# Mutations in a nanobody designed against a DUF4760 protein

The target is a DUF4760 domain-containing protein from Sphingorhabdus lutea.

Target sequence: MAFVTIYSNRKMAKRRGTLDLIMHIESDGDLIAARKEFIKLKKGEFNSAKWGKEDEKDSEEANNIRTTLNVNELVAVSIKEGVIDEMVFRRWFNGAYIDDYQTMTGYLNEVRNYKNNPKIFCEFEALAKKWQDDKDWDGKPNWMTRKWKAICNIFAA

Starting nanobody, numbered sequentially along the chain: QVQLVESGGGLVQPGGSLRLSCAASGFPIFYFEMYWVRQAPGKGPEWLSHMAAVSGTTKYTDSVKGRFTISRDNAKNTLYLQMNSLKPDDTAVYYCVAKEFRYSEKYYWGQGTQVTVSS

Backbone model:
């Protein structure tokens, strides 16, 4: 009984933390604006390596990329620290998260090079690769998500 | 509107204790790098303590280690500095500082609260 109660409390805390993070990133006007510009930037003839170069570091395009990828890094760290639920977040954002990584490898290489720091955005990269390489992912909710859906309807609101 | 407001400073005798508070609004402190910084008259700023975003891992400069404790209350969105065994050398203006996560270079400073340790 006590073990089940402790497990349930931790699971509910993760779902609360997941909602809190999503609410933060979805209500921040600067983050929203950066993401919109990031998406527009990818629609044209796009070379992400250009925007990772030192002479572009202060450009609006580089700032929007950095802001967008910084959110992805925060998500990865939050998952690693057990603060948010990876499965819940992945169900909503799997495709976009992987696509961000795939399109930004050139940017990552250039920024890491001129800053001489191979760890820049490394948590984002690690999580994106994990999701990309997971051949068993089918988008279906895990068995425990259905049990918690009625309790966690606040997430859908 | 990012805002940080420090409180809890004042006059205290050597050996005494104070708890500083930093009420934050406009952002959730849990996802920010949080610091306490002090500046004594005629000296440069001294970065005393750090609480890491998310993990909450803490670090302290040697001058306050063992005497000061940084903590956060996410429900109140408030950062604290518990200061024990205060010395005259701790007399300074104390600032709460928030830095955006990792690869942003944005810093936000409170206006500071005066702590005076004197007989």
């Amino acid at each position: 009984m006590a073990f089940v109660t402790i497990y349930s409390n931790r699971k509910m805390a993760k779902r609360r933390g997941t909602l809190d993070l999503i609410m933060h990133i979805e209500s921040d006007g600067d983050l929203i604006a950066a993401r919109k510009e990031f998406i527009k930037l990818k629609k044209g003839e796009f070379n992400s390596a250009k925007w990772g170069k030192e002479d572009e570091k202060d450009s609006e395009e580089a700032n929007n990329i950095r802001t967008t990828l910084n959110v992805n890094e925060l998500v990865a760290v939050s998952i690693k620290e057990g603060v948010i639920d990876e499965m819940v977040f992945r169900r909503w954002f799997n495709g976009a998260y992987i696509d961000d990584y795939q399109t930004m490898t050139g940017y990552l290489n250039e920024v890491r090079n001129y800053k001489n720091n191979p760890k820049i955005f490394c948590e984002f990269e690690a999580l994106a690769k994990k999701w990309q390489d997971d051949k068993d992912w089918d988008g279906k909710p895990n068995w425990m998500t259905r049990k918690w859906k009625a309790i966690c309807n606040i997430f859908a609101a | 509107q990012v805002q940080l407001v420090e409180s809890g400073g004042g006059l205290v005798q050597p050996g005494g204790s104070l708890r500083l508070s930093c009420a934050a609004s406009g952002f959730p402190i849990f996802y920010f790098e949080m610091y306490w910084v002090r500046q004594a008259p005629g000296k440069g700023p001294e970065w005393l303590s750090h609480m890491a975003a998310v993990s909450g891992t803490t670090k302290y400069t040697d001058s306050v280690k063992g005497r000061f404790t940084i903590s956060r209350d996410n429900a109140k969105n408030t950062l604290y500095l518990q200061m024990n065994s205060l010395k005259p050398d701790d007399t300074a203006v104390y600032y709460c500082v928030a830095k955006e996560f990792r690869y942003s270079e944005k810093y936000y400073w409170g206006q500071g609260t005066q702590v005076t340790v004197s007989s």

All structures and binding effects described here come from computation rather than measurement.

## 1. Positions 54 and 102

Carrying V to I at position 54 (CDR2) and R to I at position 102 (CDR3), the candidate is probably a far weaker binder than the starting design, which remains the current lead. Originally, V54 rests against target V77, E81 and V83, while R102 forms a salt bridge with target E73. The candidate cannot be placed reliably on the target. Losing the charge pair is a plausible cause, but the two mutations cannot be separated.

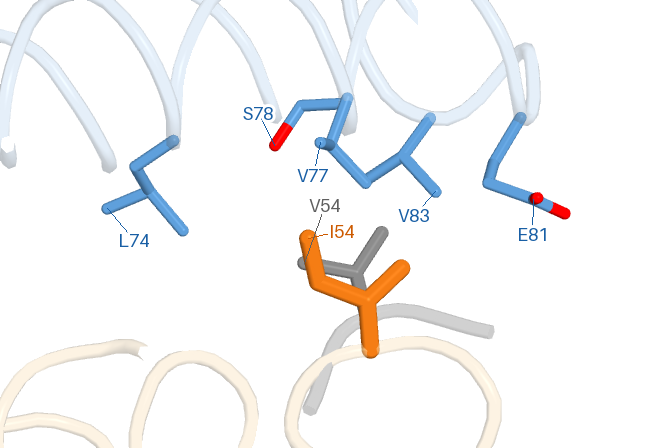
V to I at position 54 beside target V77, E81 and V83, with the old side chain gray, the new one orange and target residues blue. Here and below, any dashes link polar atoms that lie close in one sampled model; the text follows the consensus of the predictions, so the two can differ.

## 2. Positions 31 and 100

After Y to F at position 31 (CDR1) and E to R at position 100 (CDR3), the binder is predicted to hold the target more tightly, and becomes the current lead. F31 keeps the tyrosine's contacts with target L21 and L74 and adds D20. Whereas E100 has no steady partner, R100 forms salt bridges with target D28 and D30. A less polar ring beside leucines and a positive charge beside aspartates could both contribute.

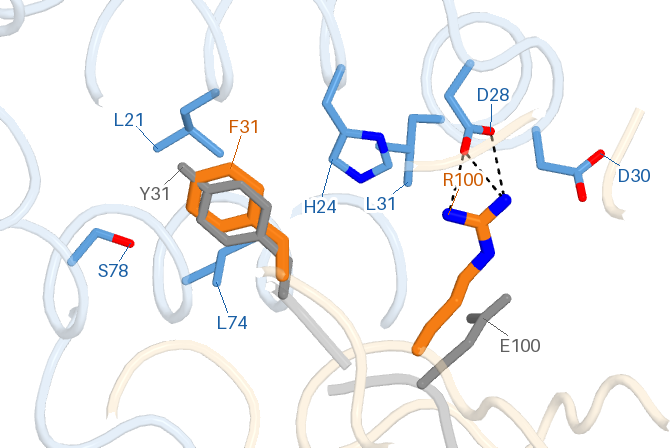
Y to F at position 31 and E to R at position 100, with target L21, D28, D30 and L74.

## 3. Positions 32 and 101

Our model suggests that F to T at position 32 (CDR1) and F to M at position 101 (CDR3) leave recognition about the same, so neither is kept. T32 gives up the contact with target H24. M101 trades target E73, L74 and V77 for L31, T67 and N70, but loses the backbone hydrogen bond to N70. Binder R102 takes over that bond and binder E105 pairs with target K115, which may offset the losses.

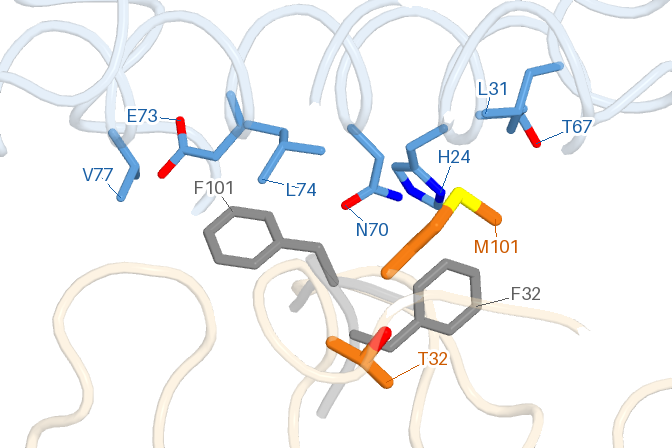
F to M at position 101 and F to T at position 32, with target H24, L31, N70 and L74.

## 4. Positions 31 and 55

With F to I at position 31 and S to N at position 55 (CDR2), the candidate is probably a stronger binder, and takes over as the current lead. I31 retains target L21 and L74 while exchanging D20 for H24. N55 lies against target E81, which the shorter serine only grazes. Binder P28 and F30 also reach target D20 and G17, respectively, so the gain may reflect a resettling of CDR1.

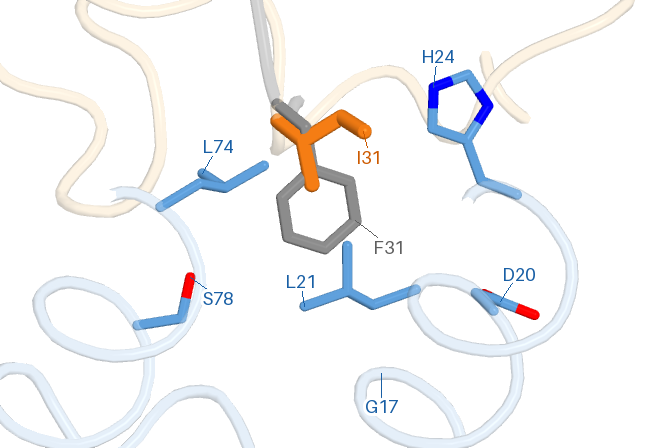
F to I at position 31, with target D20, L21, H24 and L74.

## 5. Positions 26 and 27

After G to A at position 26 and F to D at position 27, both in CDR1, the modelled binder holds on about as tightly as the current lead, which stays. Both original residues merely brush target H24. A26 has no lasting contact, while D27 hydrogen-bonds to H24 but sits near the like-charged target D28. Attraction and repulsion may roughly cancel.

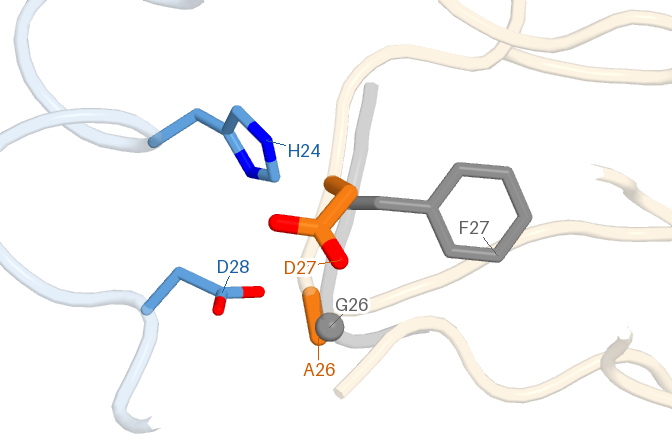
F to D at position 27 and G to A at position 26, with target H24 and D28.

## 6. Positions 31, 54 and 100

Our model suggests that I to H at position 31, V to Y at position 54 and R to M at position 100 greatly hinder recognition. H31 and Y54 each hydrogen-bond to target S78, but position 31 leaves target L21, H24 and L74, and position 54 leaves V83. M100 meets target H24 and L74 but cannot form salt bridges. The new contacts apparently compensate poorly for the lost packing and charge pairing.

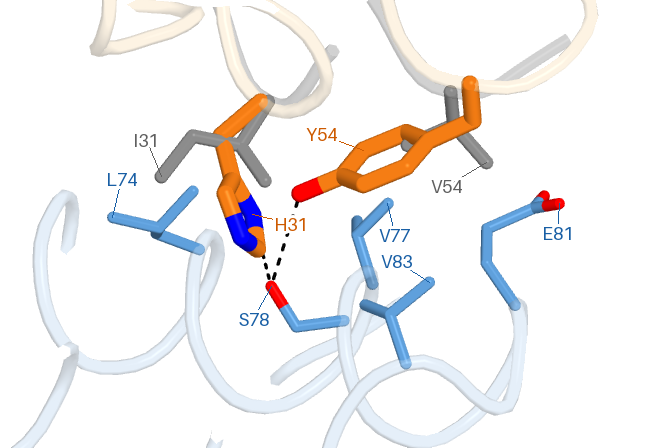
V to Y at position 54 and I to H at position 31 near target L74, S78 and V83, with the old binder laid onto the new pose.

## 7. Positions 100, 101 and 106

Carrying R to S at position 100, F to A at position 101 and K to E at position 106, all in CDR3, the candidate is probably a far weaker binder than the current lead. No dependable pose emerges. The mutations remove the positive partners of target D28 and D30, introduce a negative charge, and delete the ring lying on target E73, L74 and V77. Any of these could be costly.

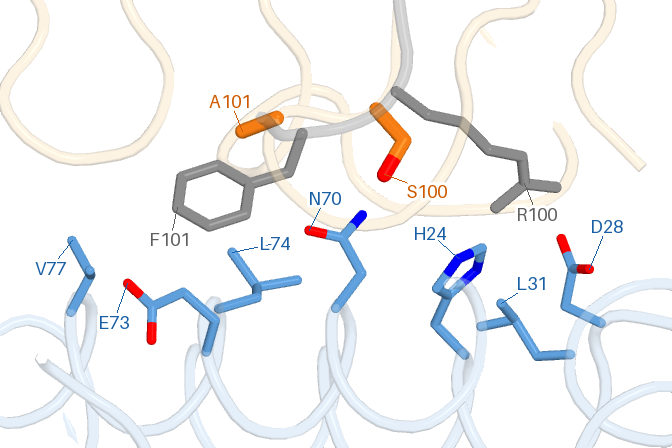
F to A at position 101 and R to S at position 100 near target D28, L74 and V77, with the candidate laid onto the earlier design's pose.

## 8. Positions 54 and 104

After V to M at position 54 and S to N at position 104 (CDR3), the binder is expected to hold on more loosely than the current lead. M54 reaches target L74 but leaves V77, and neighbouring N55 loses target E81. N104, like the serine, hardly meets the target. The longer methionine may disturb the seating of CDR2.

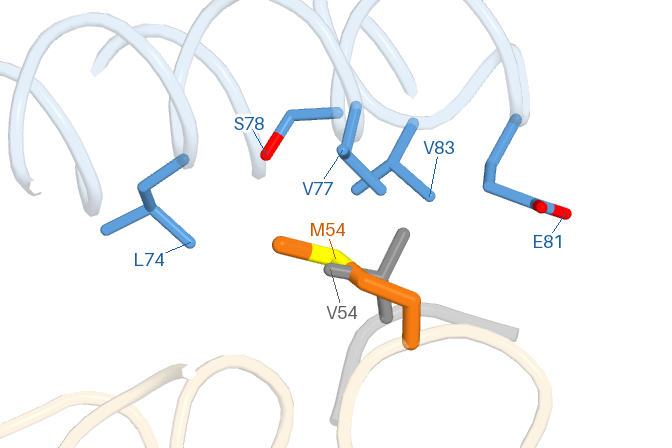
V to M at position 54, with target L74, V77, E81 and V83.

## 9. Positions 28 and 31

Our model suggests that P to I at position 28 (CDR1) and I to F at position 31 hinder recognition. F31 adds target D20 to the isoleucine's contacts, but I28 loses target H24 and binder F30 leaves target G17. Proline restricts the backbone, so replacing it may loosen the loop.

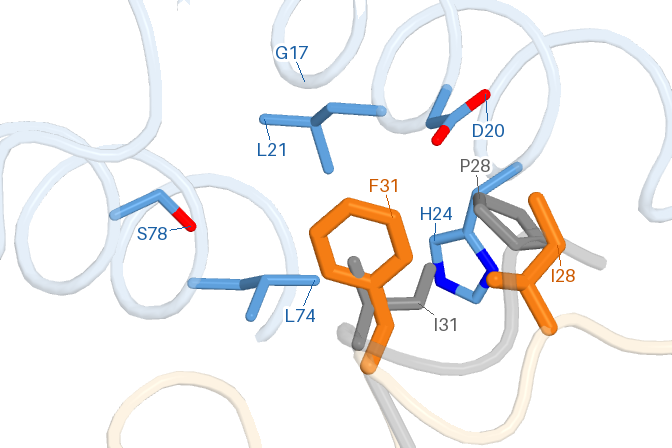
I to F at position 31 and P to I at position 28, with target G17, D20 and H24.

## 10. Positions 30, 31 and 104

With F to L at position 30 (CDR1), I to F at position 31 and S to H at position 104, the candidate is probably a stronger binder, and becomes the current lead. L30 keeps target V83 but releases G17. F31 leaves target H24 and now spans G17, D20, L21, L74, V83 and I84, while H104 touches the target only lightly. The smaller leucine may let the ring settle into this largely hydrophobic patch. Since F31 also appears in the previous candidate, its value seems to depend on its neighbours.

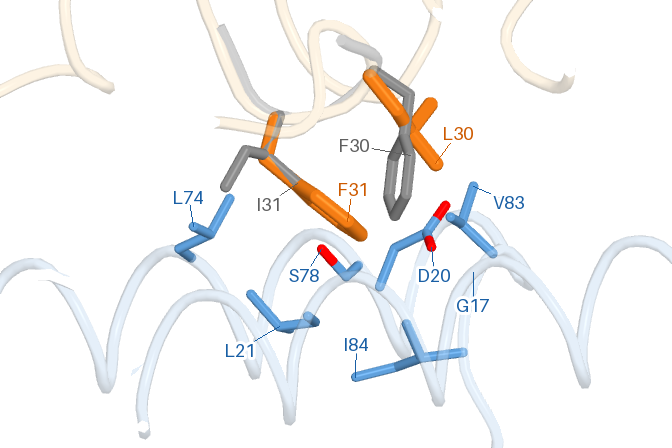
I to F at position 31 and F to L at position 30, with target G17, L21, L74, V83 and I84.

## 11. Positions 30 and 31

After L to I at position 30 and F to H at position 31, the predicted hold is far looser than that of the current lead. I30 still meets target V83, but H31 retains only L21 and L74, and binder R100 loses target D30. A smaller, more polar ring seems ill suited to the patch that phenylalanine covers.

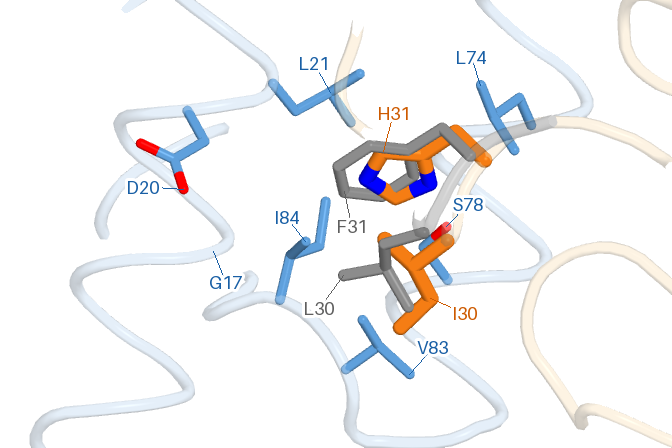
F to H at position 31 and L to I at position 30, with target L21, L74, V83 and I84.

## 12. Positions 27, 30 and 55

Our model suggests that F to Y at position 27, L to V at position 30 and N to T at position 55 severely hinder recognition. Y27 makes fuller contact with target H24, and T55 keeps E81. The shorter V30, however, falls away from target V83, and binder F31 loses I84. These modest changes do not fully explain so large a decline.

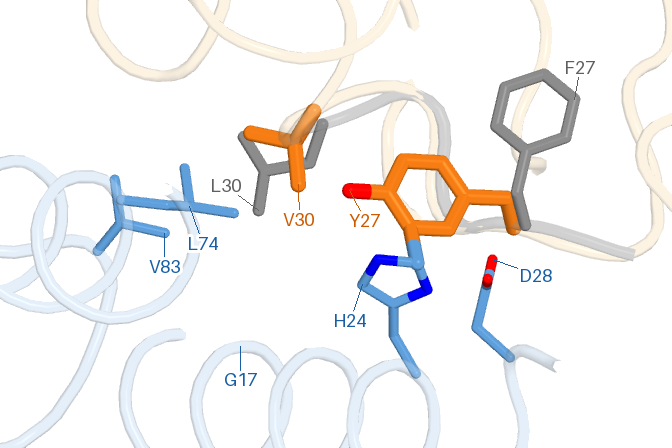
F to Y at position 27 and L to V at position 30, with target H24 and V83.

## 13. Positions 27 and 31

Carrying F to N at position 27 and F to L at position 31, the candidate is probably a weaker binder than the current lead. N27 gains a hydrogen bond to target D28, but L31 covers only L21 and L74. Leucine is hydrophobic too, which suggests that the breadth of the ring matters in this setting.

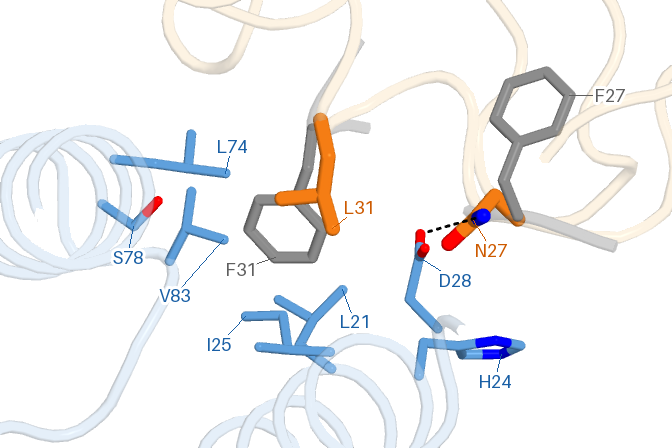
F to L at position 31 and F to N at position 27, with target L21, D28 and L74.

## 14. Positions 30, 54 and 102

After L to T at position 30, V to L at position 54 and R to S at position 102, the modelled binder holds on far more loosely. T30 scarcely reaches target V83. L54 adds target L74 and S78, but binder N55 loses E81. S102 meets target N70 instead of pairing with E73, and binder R100 separates from target D30. The broken salt bridges plausibly outweigh the extra packing.

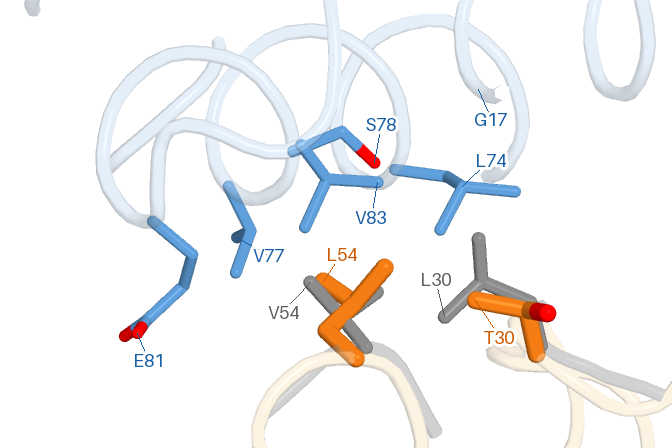
V to L at position 54 and L to T at position 30, with target L74, S78, E81 and V83.

## 15. Positions 28 and 108

Our model suggests that P to A at position 28 and Y to L at position 108 (CDR3) greatly hinder recognition. A28 keeps target D20 but loses H24, as I28 does, and L108 gives up a faint contact with target D30. Such small losses hardly account for the result, although both original residues may help shape their loops.

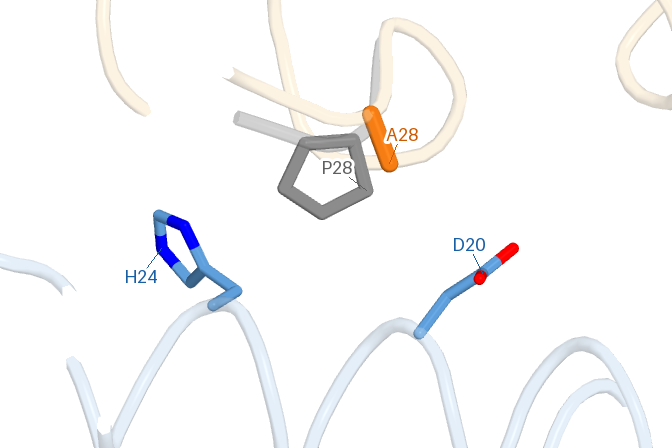
P to A at position 28, with target D20 and H24.

## 16. Positions 31 and 101

With F to V at position 31 and F to W at position 101, the candidate is probably a far weaker binder than the current lead. V31 reaches only target L21 and L74. W101 still lies on target E73, L74 and V77, but the backbone hydrogen bonds from binder positions 101 and 103 to target N70 disappear. Valine may underfill its site while tryptophan displaces CDR3.

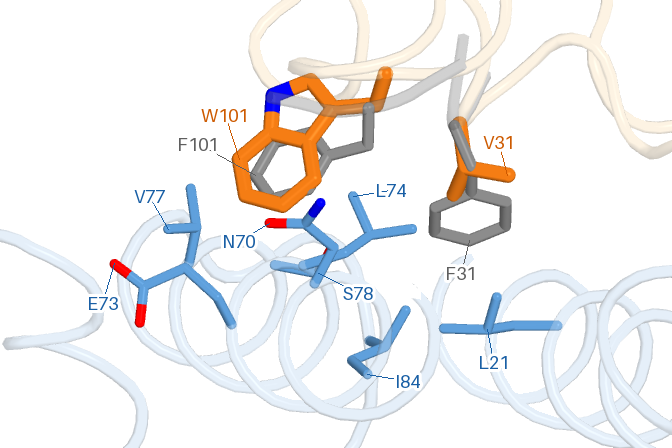
F to V at position 31 and F to W at position 101, with target L21, N70, L74 and V77.

## 17. Positions 100 and 108

After R to S at position 100 and Y to D at position 108, the binder is expected to hold on far more loosely. Neither new residue makes steady contact, and the salt bridges from position 100 to target D28 and D30 vanish. The pose shifts, taking binder F101 off target E73 and V77. Pairing with the aspartates may therefore help orient the binder.

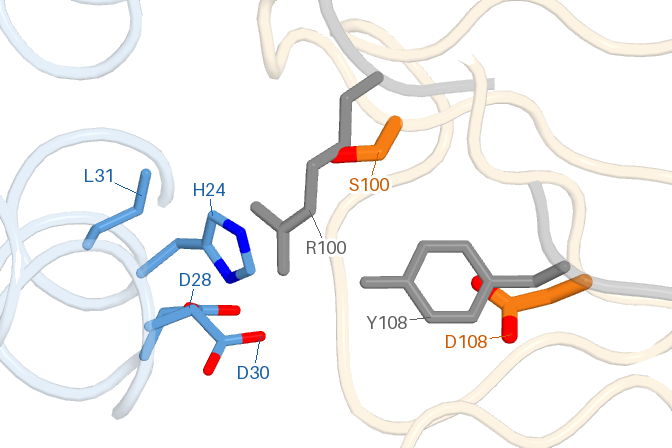
R to S at position 100 and Y to D at position 108, with target D28 and D30.

## 18. Positions 30, 31 and 103

Our model suggests that L to M at position 30, F to W at position 31 and Y to N at position 103 (CDR3) severely hinder recognition. M30 keeps target V83, but W31, despite its size, loses G17, D20 and I84. Y103 lies against target R66, N70, I120 and F121 and hydrogen-bonds to N70 and F121, whereas N103 only skims N70. Losing this anchor probably contributes, though no candidate tests it alone.

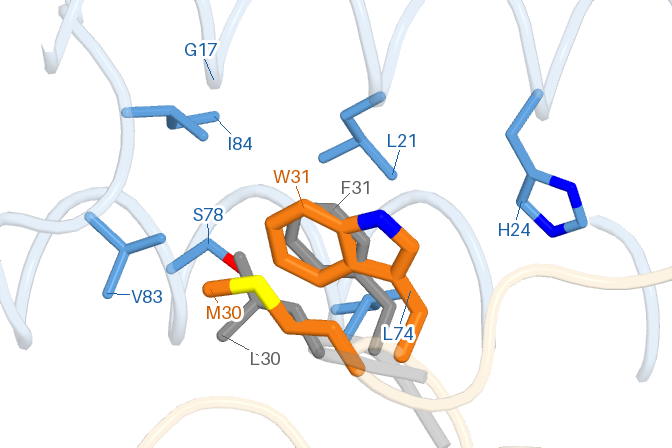
F to W at position 31 and L to M at position 30, with target G17, L21, V83 and I84.

## What the predictions favor

The best design is candidate 10, predicted to bind far better than the starting nanobody through a confidently modelled interface. It carries F to L at position 30, Y to F at position 31, S to N at position 55, E to R at position 100 and S to H at position 104.

Final sequence: QVQLVESGGGLVQPGGSLRLSCAASGFPILFFEMYWVRQAPGKGPEWLSHMAAVNGTTKYTDSVKGRFTISRDNAKNTLYLQMNSLKPDDTAVYYCVAKRFRYHEKYYWGQGTQVTVSS

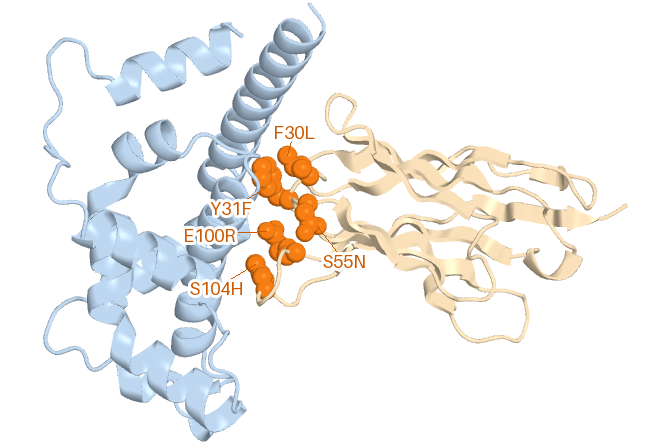
The final complex, with the target pale blue, the binder pale orange and the side chains that differ from the start as orange spheres.

Because every candidate combines mutations, preferences at single positions are inferences. In CDR1, the predictions favor P28 against target D20 and H24, and L30 beside F31, whose ring covers the hydrophobic patch around target L21, L74, V83 and I84. In CDR2, they favor a compact V54 on target V77 and V83, with N55 against E81.

In CDR3, they favor positive side chains opposite the target's acids: R100 for D28 and D30, R102 for E73, and K106 for D30. They also favor Y103 against target I120 and F121, and F101 on L74 and V77, although a candidate with methionine at 101 fares about as well as its parent. Both aromatic residues bond to target N70 through their backbones.

The predictions argue against removing these positive charges, replacing P28 or Y103, enlarging V54, or placing histidine at position 31. Once L30 and F31 are together, no tested replacement of either improves the design.